# Substitutions in a minibinder against Campylobacter pyridoxamine 5'-phosphate oxidase

The target is pyridoxamine 5'-phosphate oxidase from Campylobacter, possibly a single domain of it.

Target sequence: MQNLDSIQNEMDFFINSFKSLFIASFSSHPVASYAPFIKENDSFYICISSVAEHFEAIRSNSDKISIMFLEDESSASTVFARKRASFRVKATFFENEPRDELFDKFQAKFKDEPVLEIIKNMLDFHIVKLDVLEGRFVKGFGKAYSTDGLKVVSHIAKSHIKNI

Starting 78-residue binder: GSSSSSSARTLSSRALRRILRELEDLKREARHTDDPAAIMKRLQRIYQELKRSRGDNPYYREAIEVVEDIVRMFFISQ

In silico complex, binder last:
Amino acid sequence: MQNLDSIQNEMDFFINSFKSLFIASFSSHPVASYAPFIKENDSFYICISSVAEHFEAIRSNSDKISIMFLEDESSASTVFARKRASFRVKATFFENEPRDELFDKFQAKFKDEPVLEIIKNMLDFHIVKLDVLEGRFVKGFGKAYSTDGLKVVSHIAKSHIKNI
Amino acid sequence: GSSSSSSARTLSSRALRRILRELEDLKREARHTDDPAAIMKRLQRIYQELKRSRGDNPYYREAIEVVEDIVRMFFISQ
């Protein structure tokens, strides 16, 4: 039996290895996109522009969003079992003060990306908080785990295929 | 613009016009680039020079607007 504390540490390490995340959002249709992010406490924060297609989807349907961290194809032992973590999230837009502090944290994570110094003064760039509701961490065949928020809570052992 | 803007670090209108021309050329190049990292590297170098200027000069504001336009070009497809 896999120790859930060990799985928690593996998922946390996996997530912390990323600079960006995939986003599934909804307008009149599903919207696939990505954004750079930081993690603070138990929340993710993304940096997005109002000129991008996903902005309206994320703002208008802030409770219809999933995110995914997906192992690169080149790093995977097989593309049929890529390591991944996916979460259902709720988005909150900031209008004021925490923006400057959050941009400083973005700049600390992305020291080699000077574009952040430029965009922090552009009003059409937003930092958006993503609160994690629930999710799944998959590290291989038969090694899938559910989460409550970012807390790993159980191993998923059910088969989706039945003979009856 | 005040007496502090006459300090040695303020960019002249002539220097700002040169920067603005360079930025307009970079913006045109960015529309067709297959190397966005190179565009951003050049933009960063120009922006660092521009930051030494005072905000009162109308060429400074125009230059900042072009910088912002170039950044937006890279985020429109997110």
């Amino acid at each position: 039996m896999q120790n859930l504390d060990s799985i928690q540490n593996e998922m946390d390490f996996f997530i912390n290895s990323f600079k960006s995340l995939f986003i599934a959002s909804f307008s009149s249709h599903p919207v696939a996109s990505y954004a750079p992010f930081i993690k603070e406490n138990d929340s993710f924060y993304i940096c997005i522009s109002s000129v991008a297609e996903h902005f309206e989807a994320i703002r208008s349907n802030s409770d219809k969003i999933s995110i995914m961290f997906l192992e690169d194809e080149s790093s995977a032992s097989t593309v049929f079992a890529r390591k991944r973590a996916s979460f259902r999230v709720k988005a909150t837009f900031f209008e004021n003060e925490p923006r400057d502090e959050l941009f400083d944290k973005f700049q600390a994570k992305f020291k080699d990306e000077p574009v952040l110094e430029i965009i922090k003064n552009m009003l059409d760039f937003h930092i958006v908080k993503l609160d994690v509701l629930e999710g799944r961490f998959v590290k291989g065949f038969g090694k899938a785990y559910s989460t409550d928020g970012l807390k790993v809570v159980s191993h998923i052992a059910k088969s989706h295929i039945k003979n009856i | 613009g005040s007496s502090s803007s006459s300090s040695a670090r303020t960019l002249s209108s002539r220097a700002l016009r040169r920067i603005l021309r360079e930025l307009e050329d970079l913006k045109r190049e960015a529309r067709h680039t297959d190397d966005p990292a190179a565009i951003m590297k050049r933009l960063q170098r120009i922006y660092q020079e521009l930051k030494r200027s005072r905000g009162d000069n109308p060429y400074y504001r125009e230059a900042i607007e072009v910088v912002e336009d170039i950044v937006r070009m890279f985020f429109i497809s997110q």

The site includes a helical stretch of the target bearing P114, V115, E117, I118 and N121, followed by loop residues M122 and D124 and strand residue F125. Nearby lie the target's S49, V51, A52, E53 and H54. The binder faces this surface with helices 2 and 3.

All structures and outcomes here come from computed predictions, and no affinity has been measured. Each mutant is built from and compared with the reference, meaning the best design so far. Every substitution is in the binder.

## Q44E and Y47V

Problem: What follows from Q44E and Y47V in helix 2?

Solution: Predicted affinity is lower. Position 44 stays against target P114. Tyrosine 47 spans target E117 and I118, but valine reaches only I118, and binder Q48 loses its hydrogen bond to E117. The added acid may also repel E117. The starting design remains the reference.

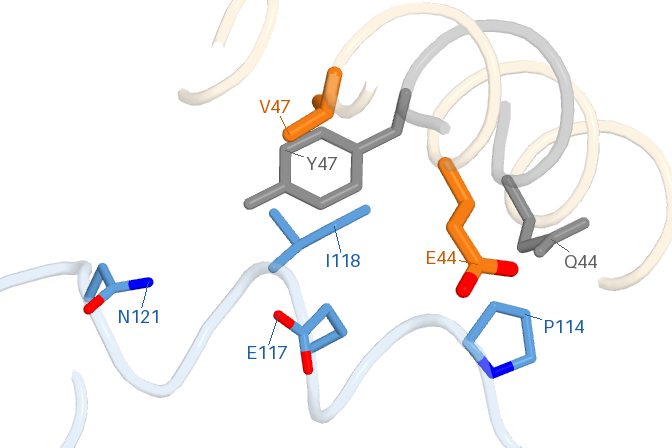
Y47V and Q44E near target P114, E117, I118 and N121, with old side chains gray, new ones orange and target residues blue. The close-ups each come from a single predicted structure, whose polar contacts are dashed; the text goes by what most predictions agree on, which may be fewer bonds.

## E68K, R72G and I76E

Problem: How does helix 3 take E68K, R72G and I76E?

Solution: Computed binding goes down. Positions 68 and 76 still meet target M122 and V51, respectively. Glycine gives up R72's salt bridge to target D124 and its contact with M122, and neighboring contacts reshuffle. The missing bridge is a plausible cause, though glycine can also weaken a helix.

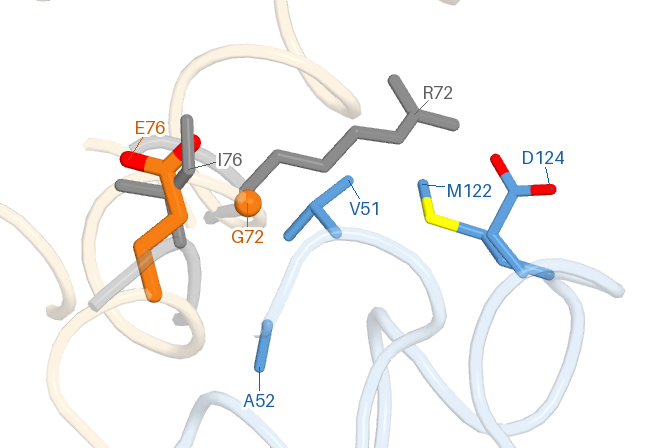
R72G and I76E beside target V51, A52, M122 and D124.

## L43E, Q44H and E68D

Problem: Where do L43E and Q44H in helix 2, with E68D in helix 3, leave the design?

Solution: The mutant is inferior by the score. All three positions keep their partners, target I118, P114 and M122 in that order, and H44 adds a hydrogen bond to target E117. Contacts alone do not explain the drop, but placing a charged glutamate against hydrophobic I118 may be costly.

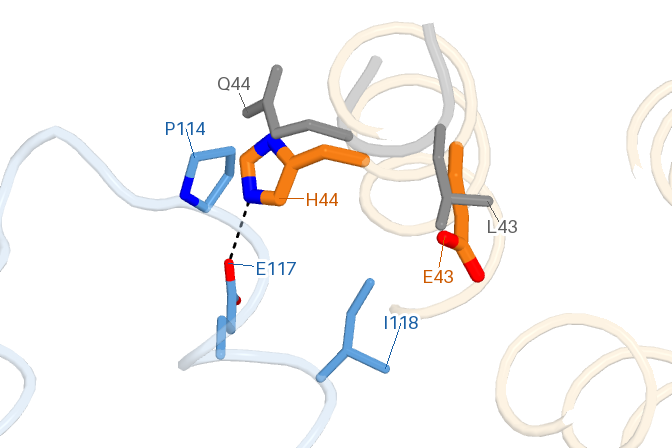
Q44H and L43E with target P114, E117 and I118.

## Y47R and E68D

Problem: What happens when Y47R accompanies E68D?

Solution: The pair is computed to be unfavorable. D68 remains against target M122. R47 retains target I118 but, despite its positive charge, fails to engage target E117, and binder Q48's hydrogen bond to E117 disappears. Valine at 47 shows the same losses, suggesting that the tyrosine ring helps organize this patch.

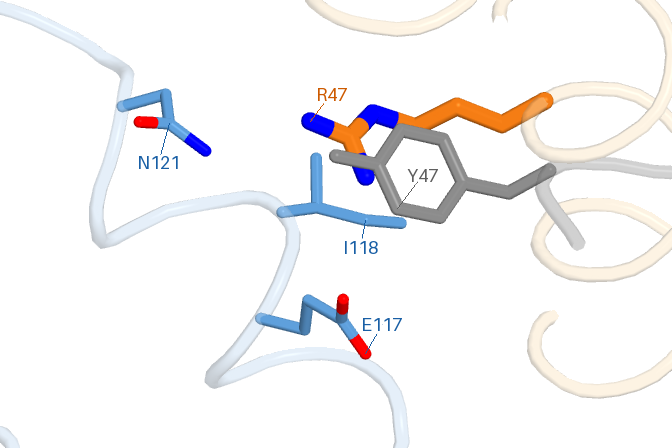
Y47R next to target E117, I118 and N121.

## L43A and K51P

Problem: What is the effect of L43A and K51P in helix 2?

Solution: Predicted affinity is essentially unchanged, and the reference stays. Alanine only grazes target I118, against which leucine rests. Proline forfeits the lysine's salt bridge to target E117 and finds no lasting partner. Both original contacts appear dispensable, unless opposing effects cancel.

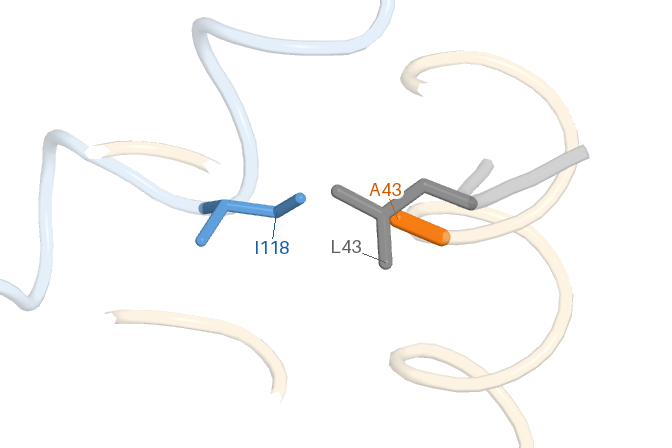
L43A alongside target I118.

## Q48K and E68D

Problem: How does Q48K in helix 2 fare together with E68D?

Solution: Computed binding falls. Q48 hydrogen-bonds to target E117, whereas lysine hardly reaches it, so a complementary charge does not guarantee a salt bridge. D68 still touches target M122. Because E68D recurs in losing mutants, the lysine cannot be singled out.

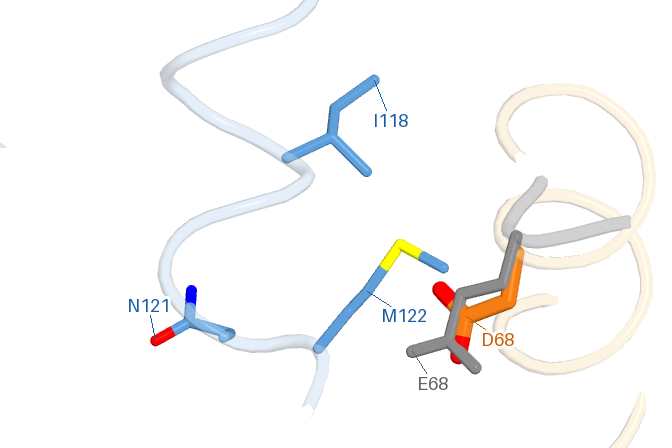
E68D near target I118, N121 and M122.

## R72Y and F75M

Problem: What do R72Y and F75M do in helix 3?

Solution: They give a lower predicted affinity. Y72 spreads across target V51, M122, D124 and F125, but offers D124 a neutral hydrogen bond in place of a salt bridge. M75 keeps target V115 and F125 as neighbors without an aromatic ring, and binder Y47 loses target E117. Broader contact apparently cannot make up for the lost charge, the lost ring, or both.

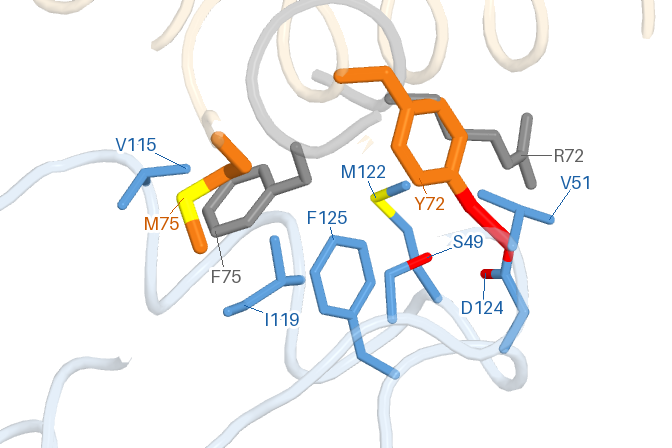
R72Y and F75M among target S49, V51, V115, I119, M122, D124 and F125.

## E68S and R72V

Problem: What comes of combining E68S and R72V in helix 3?

Solution: The result is inferior by the score. In the reference, both long side chains lie against target M122, and R72 pairs with target D124. The mutant cannot be placed reliably, so its contacts are unknown, but serine and valine probably lack the reach, and neither can form that salt bridge.

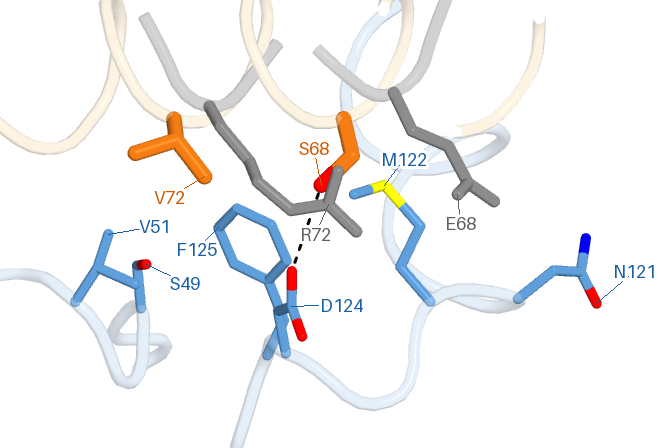
R72V and E68S with target S49, V51, N121, M122, D124 and F125.

## V71A and R72G

Problem: How does the design respond to V71A and R72G, neighbors in helix 3?

Solution: Predicted affinity drops, and the binding arrangement becomes uncertain. V71 normally nestles among target V115, I118, M122 and F125. Alanine would underfill that hydrophobic patch, while glycine removes the bridge to target D124. The earlier R72G mutant still has a defined pose, hinting that V71 helps seat the helix, although the other substitutions differ.

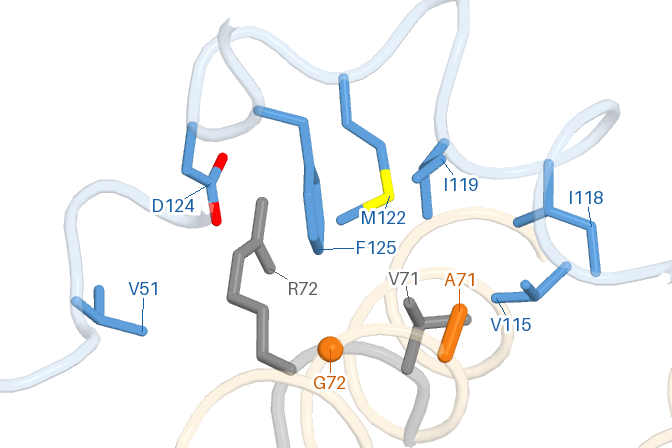
V71A and R72G facing target V51, V115, I118, I119, M122, D124 and F125.

## E68L and I76M

Problem: What results from E68L and I76M in helix 3?

Solution: This combination is computed to be unfavorable. L68 keeps contact with target M122, but M76 only brushes target V51, isoleucine's partner. Binder Y47, V67 and V71 lose target E117, I118 and V115, respectively. A subtle shift of the helices may outweigh any benefit of putting leucine beside methionine.

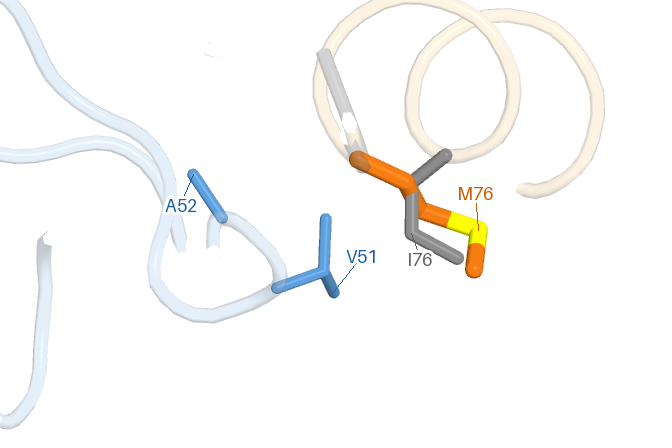
I76M close to target V51 and A52.

## Y47R, K51F and E68D

Problem: How do Y47R and E68D behave with K51F added in helix 2?

Solution: Computed binding goes down, with no dependable model of the complex. The substitutions remove the tyrosine lying over target E117 and I118 and the lysine pairing with E117, and shorten the side chain at target M122. Y47R with E68D already loses, so K51F's own part is unclear.

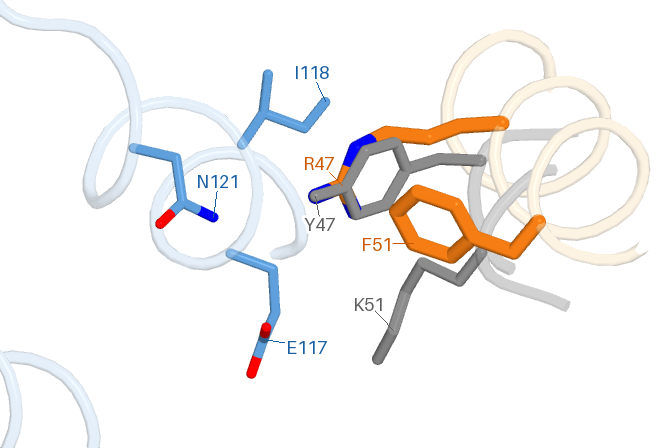
Y47R and K51F by target E117, I118 and N121.

## L43A, Q44R and I76R

Problem: What do L43A and Q44R in helix 2 do alongside I76R in helix 3?

Solution: Predicted affinity is higher. R44 preserves the contact with target P114 and adds a salt bridge to target E117, against which binder Q48 now also rests. A43 retreats from target I118, and R76 trades isoleucine's contact with target V51 for glancing ones with V51, A52 and E53. The new charge pair is a likely contributor, though it is not tested alone. This mutant becomes the reference, carrying all three substitutions forward.

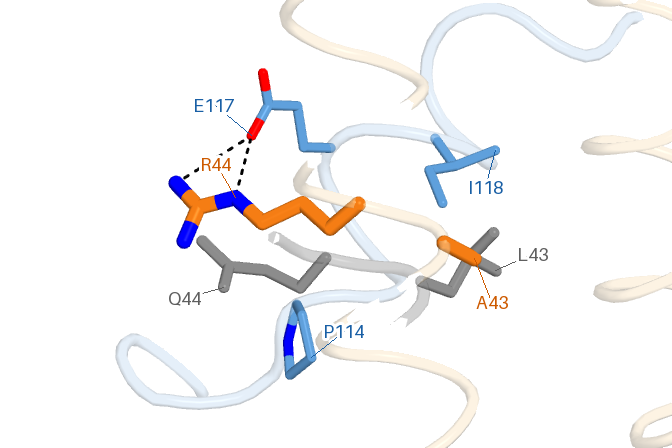
Q44R and L43A with target P114, E117 and I118.

## M40F and Q48R

Problem: What follows from M40F and Q48R in helix 2?

Solution: Computed binding goes up. F40 takes over methionine's contact with target V115, and R48 turns a hydrogen bond with target E117 into a salt bridge. Binder Y47 loses E117 and binder F75 loses V115. Arginine's longer reach may achieve what lysine at 48 does not, and the ring may cover V115 well, but their shares cannot be separated. Both are kept in the new reference.

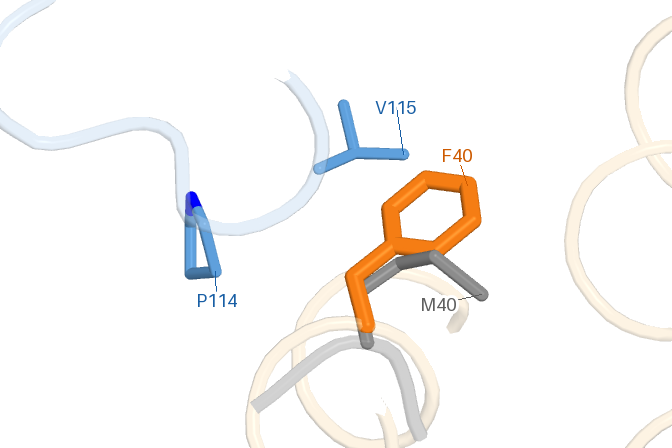
M40F beside target P114 and V115.

## R44K, Y47R and F75L

Problem: How do R44K and Y47R in helix 2 combine with F75L in helix 3?

Solution: Predicted affinity is much lower, and the mutant's placement is unreliable. In this reference, R44 lies against target P114 and E117, Y47 touches target I118 and hydrogen-bonds to target N121, and F75 meets target S49 and F125. Lysine conserves the charge, but losing an aromatic ring from each helix plausibly unsettles the interface.

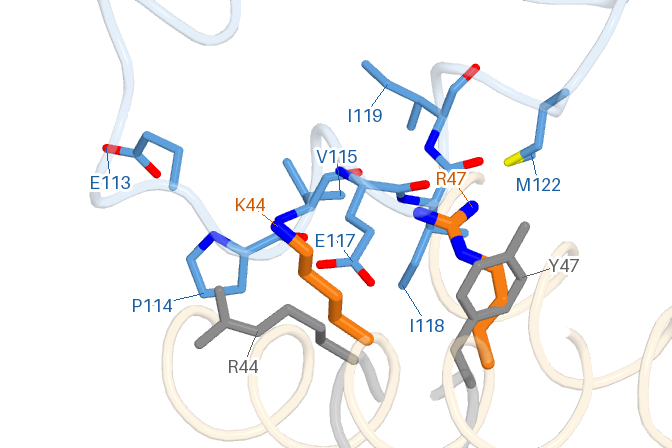
R44K and Y47R laid onto the reference pose, with target E113, P114, V115, E117, I118, I119 and M122.

## Y47A and F75S

Problem: What is the effect of Y47A in helix 2 with F75S in helix 3?

Solution: Computed binding falls sharply, and no trustworthy pose emerges. Alanine cannot reproduce tyrosine's cover of target I118 or its hydrogen bond to target N121. Small, polar serine is a poor stand-in for a ring against target F125. With R44 intact here, the result strengthens the case that at least one ring is important.

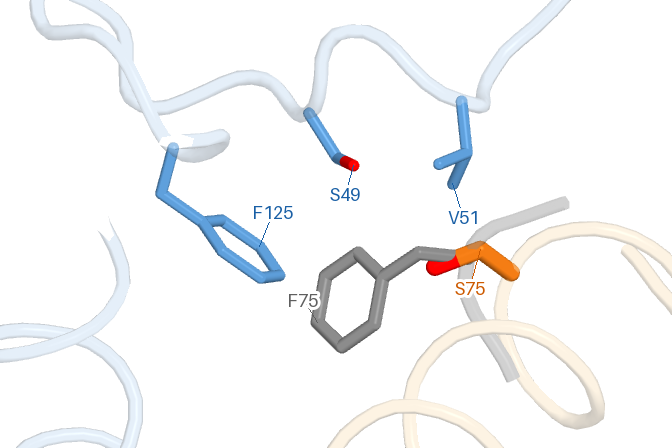
F75S laid onto the reference pose, near target S49, V51 and F125.

## R48F and E68I

Problem: Where do R48F in helix 2 and E68I in helix 3 leave the design?

Solution: The mutant is far inferior by the score. F48 still touches target E117 but cannot form a salt bridge. I68 stays against target M122, while binder R72 loses M122 and binder V71 loses target F125. Both the missing charge pair and looser packing along helix 3 probably contribute.

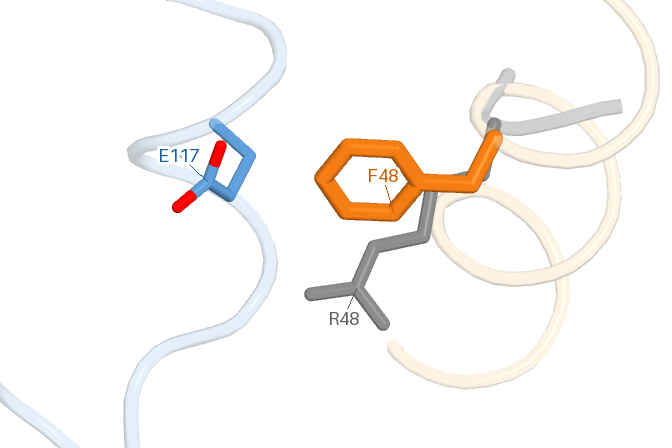
R48F next to target E117.

## What this target wants from a binder

The best design carries M40F, L43A, Q44R, Q48R and I76R. It is far superior to the start by the score, and its interface is predicted with confidence.

Final sequence: GSSSSSSARTLSSRALRRILRELEDLKREARHTDDPAAIFKRARRIYRELKRSRGDNPYYREAIEVVEDIVRMFFRSQ

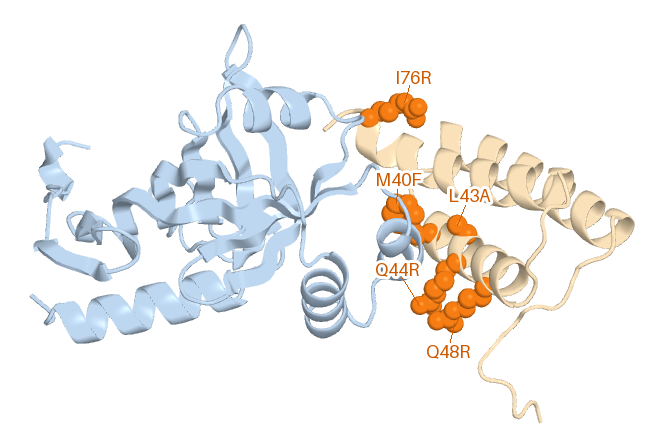
The whole final complex, with the target pale blue, the binder pale orange and side chains that differ from the start as orange spheres.

The predictions favor a hydrophobic center flanked by charge pairs. In the center, binder V71 fits among target V115, I118, M122 and F125, with binder V67 on I118 and F40 on V115. Aromatic side chains are preferred at binder positions 47 and 75: tyrosine for target I118 and N121, and phenylalanine for target S49 and F125.

On the flanks, the favored residues are arginines. Binder R48 bridges to target E117, R44 lies along target P114 and E117, and R72 bridges to target D124. Binder Q78 adds backbone hydrogen bonds to target E53 and H54. Positions 43, 51 and 76 appear more forgiving.

The predictions argue against removing the rings at 47 and 75, shrinking V71, replacing R48 or R72, or adding acids at 43 and 44. Glutamate is also best kept at 68, since every mutant that changes it fares worse, although contacts do not show why. All substitutions are tested in combination, so these preferences remain inferences.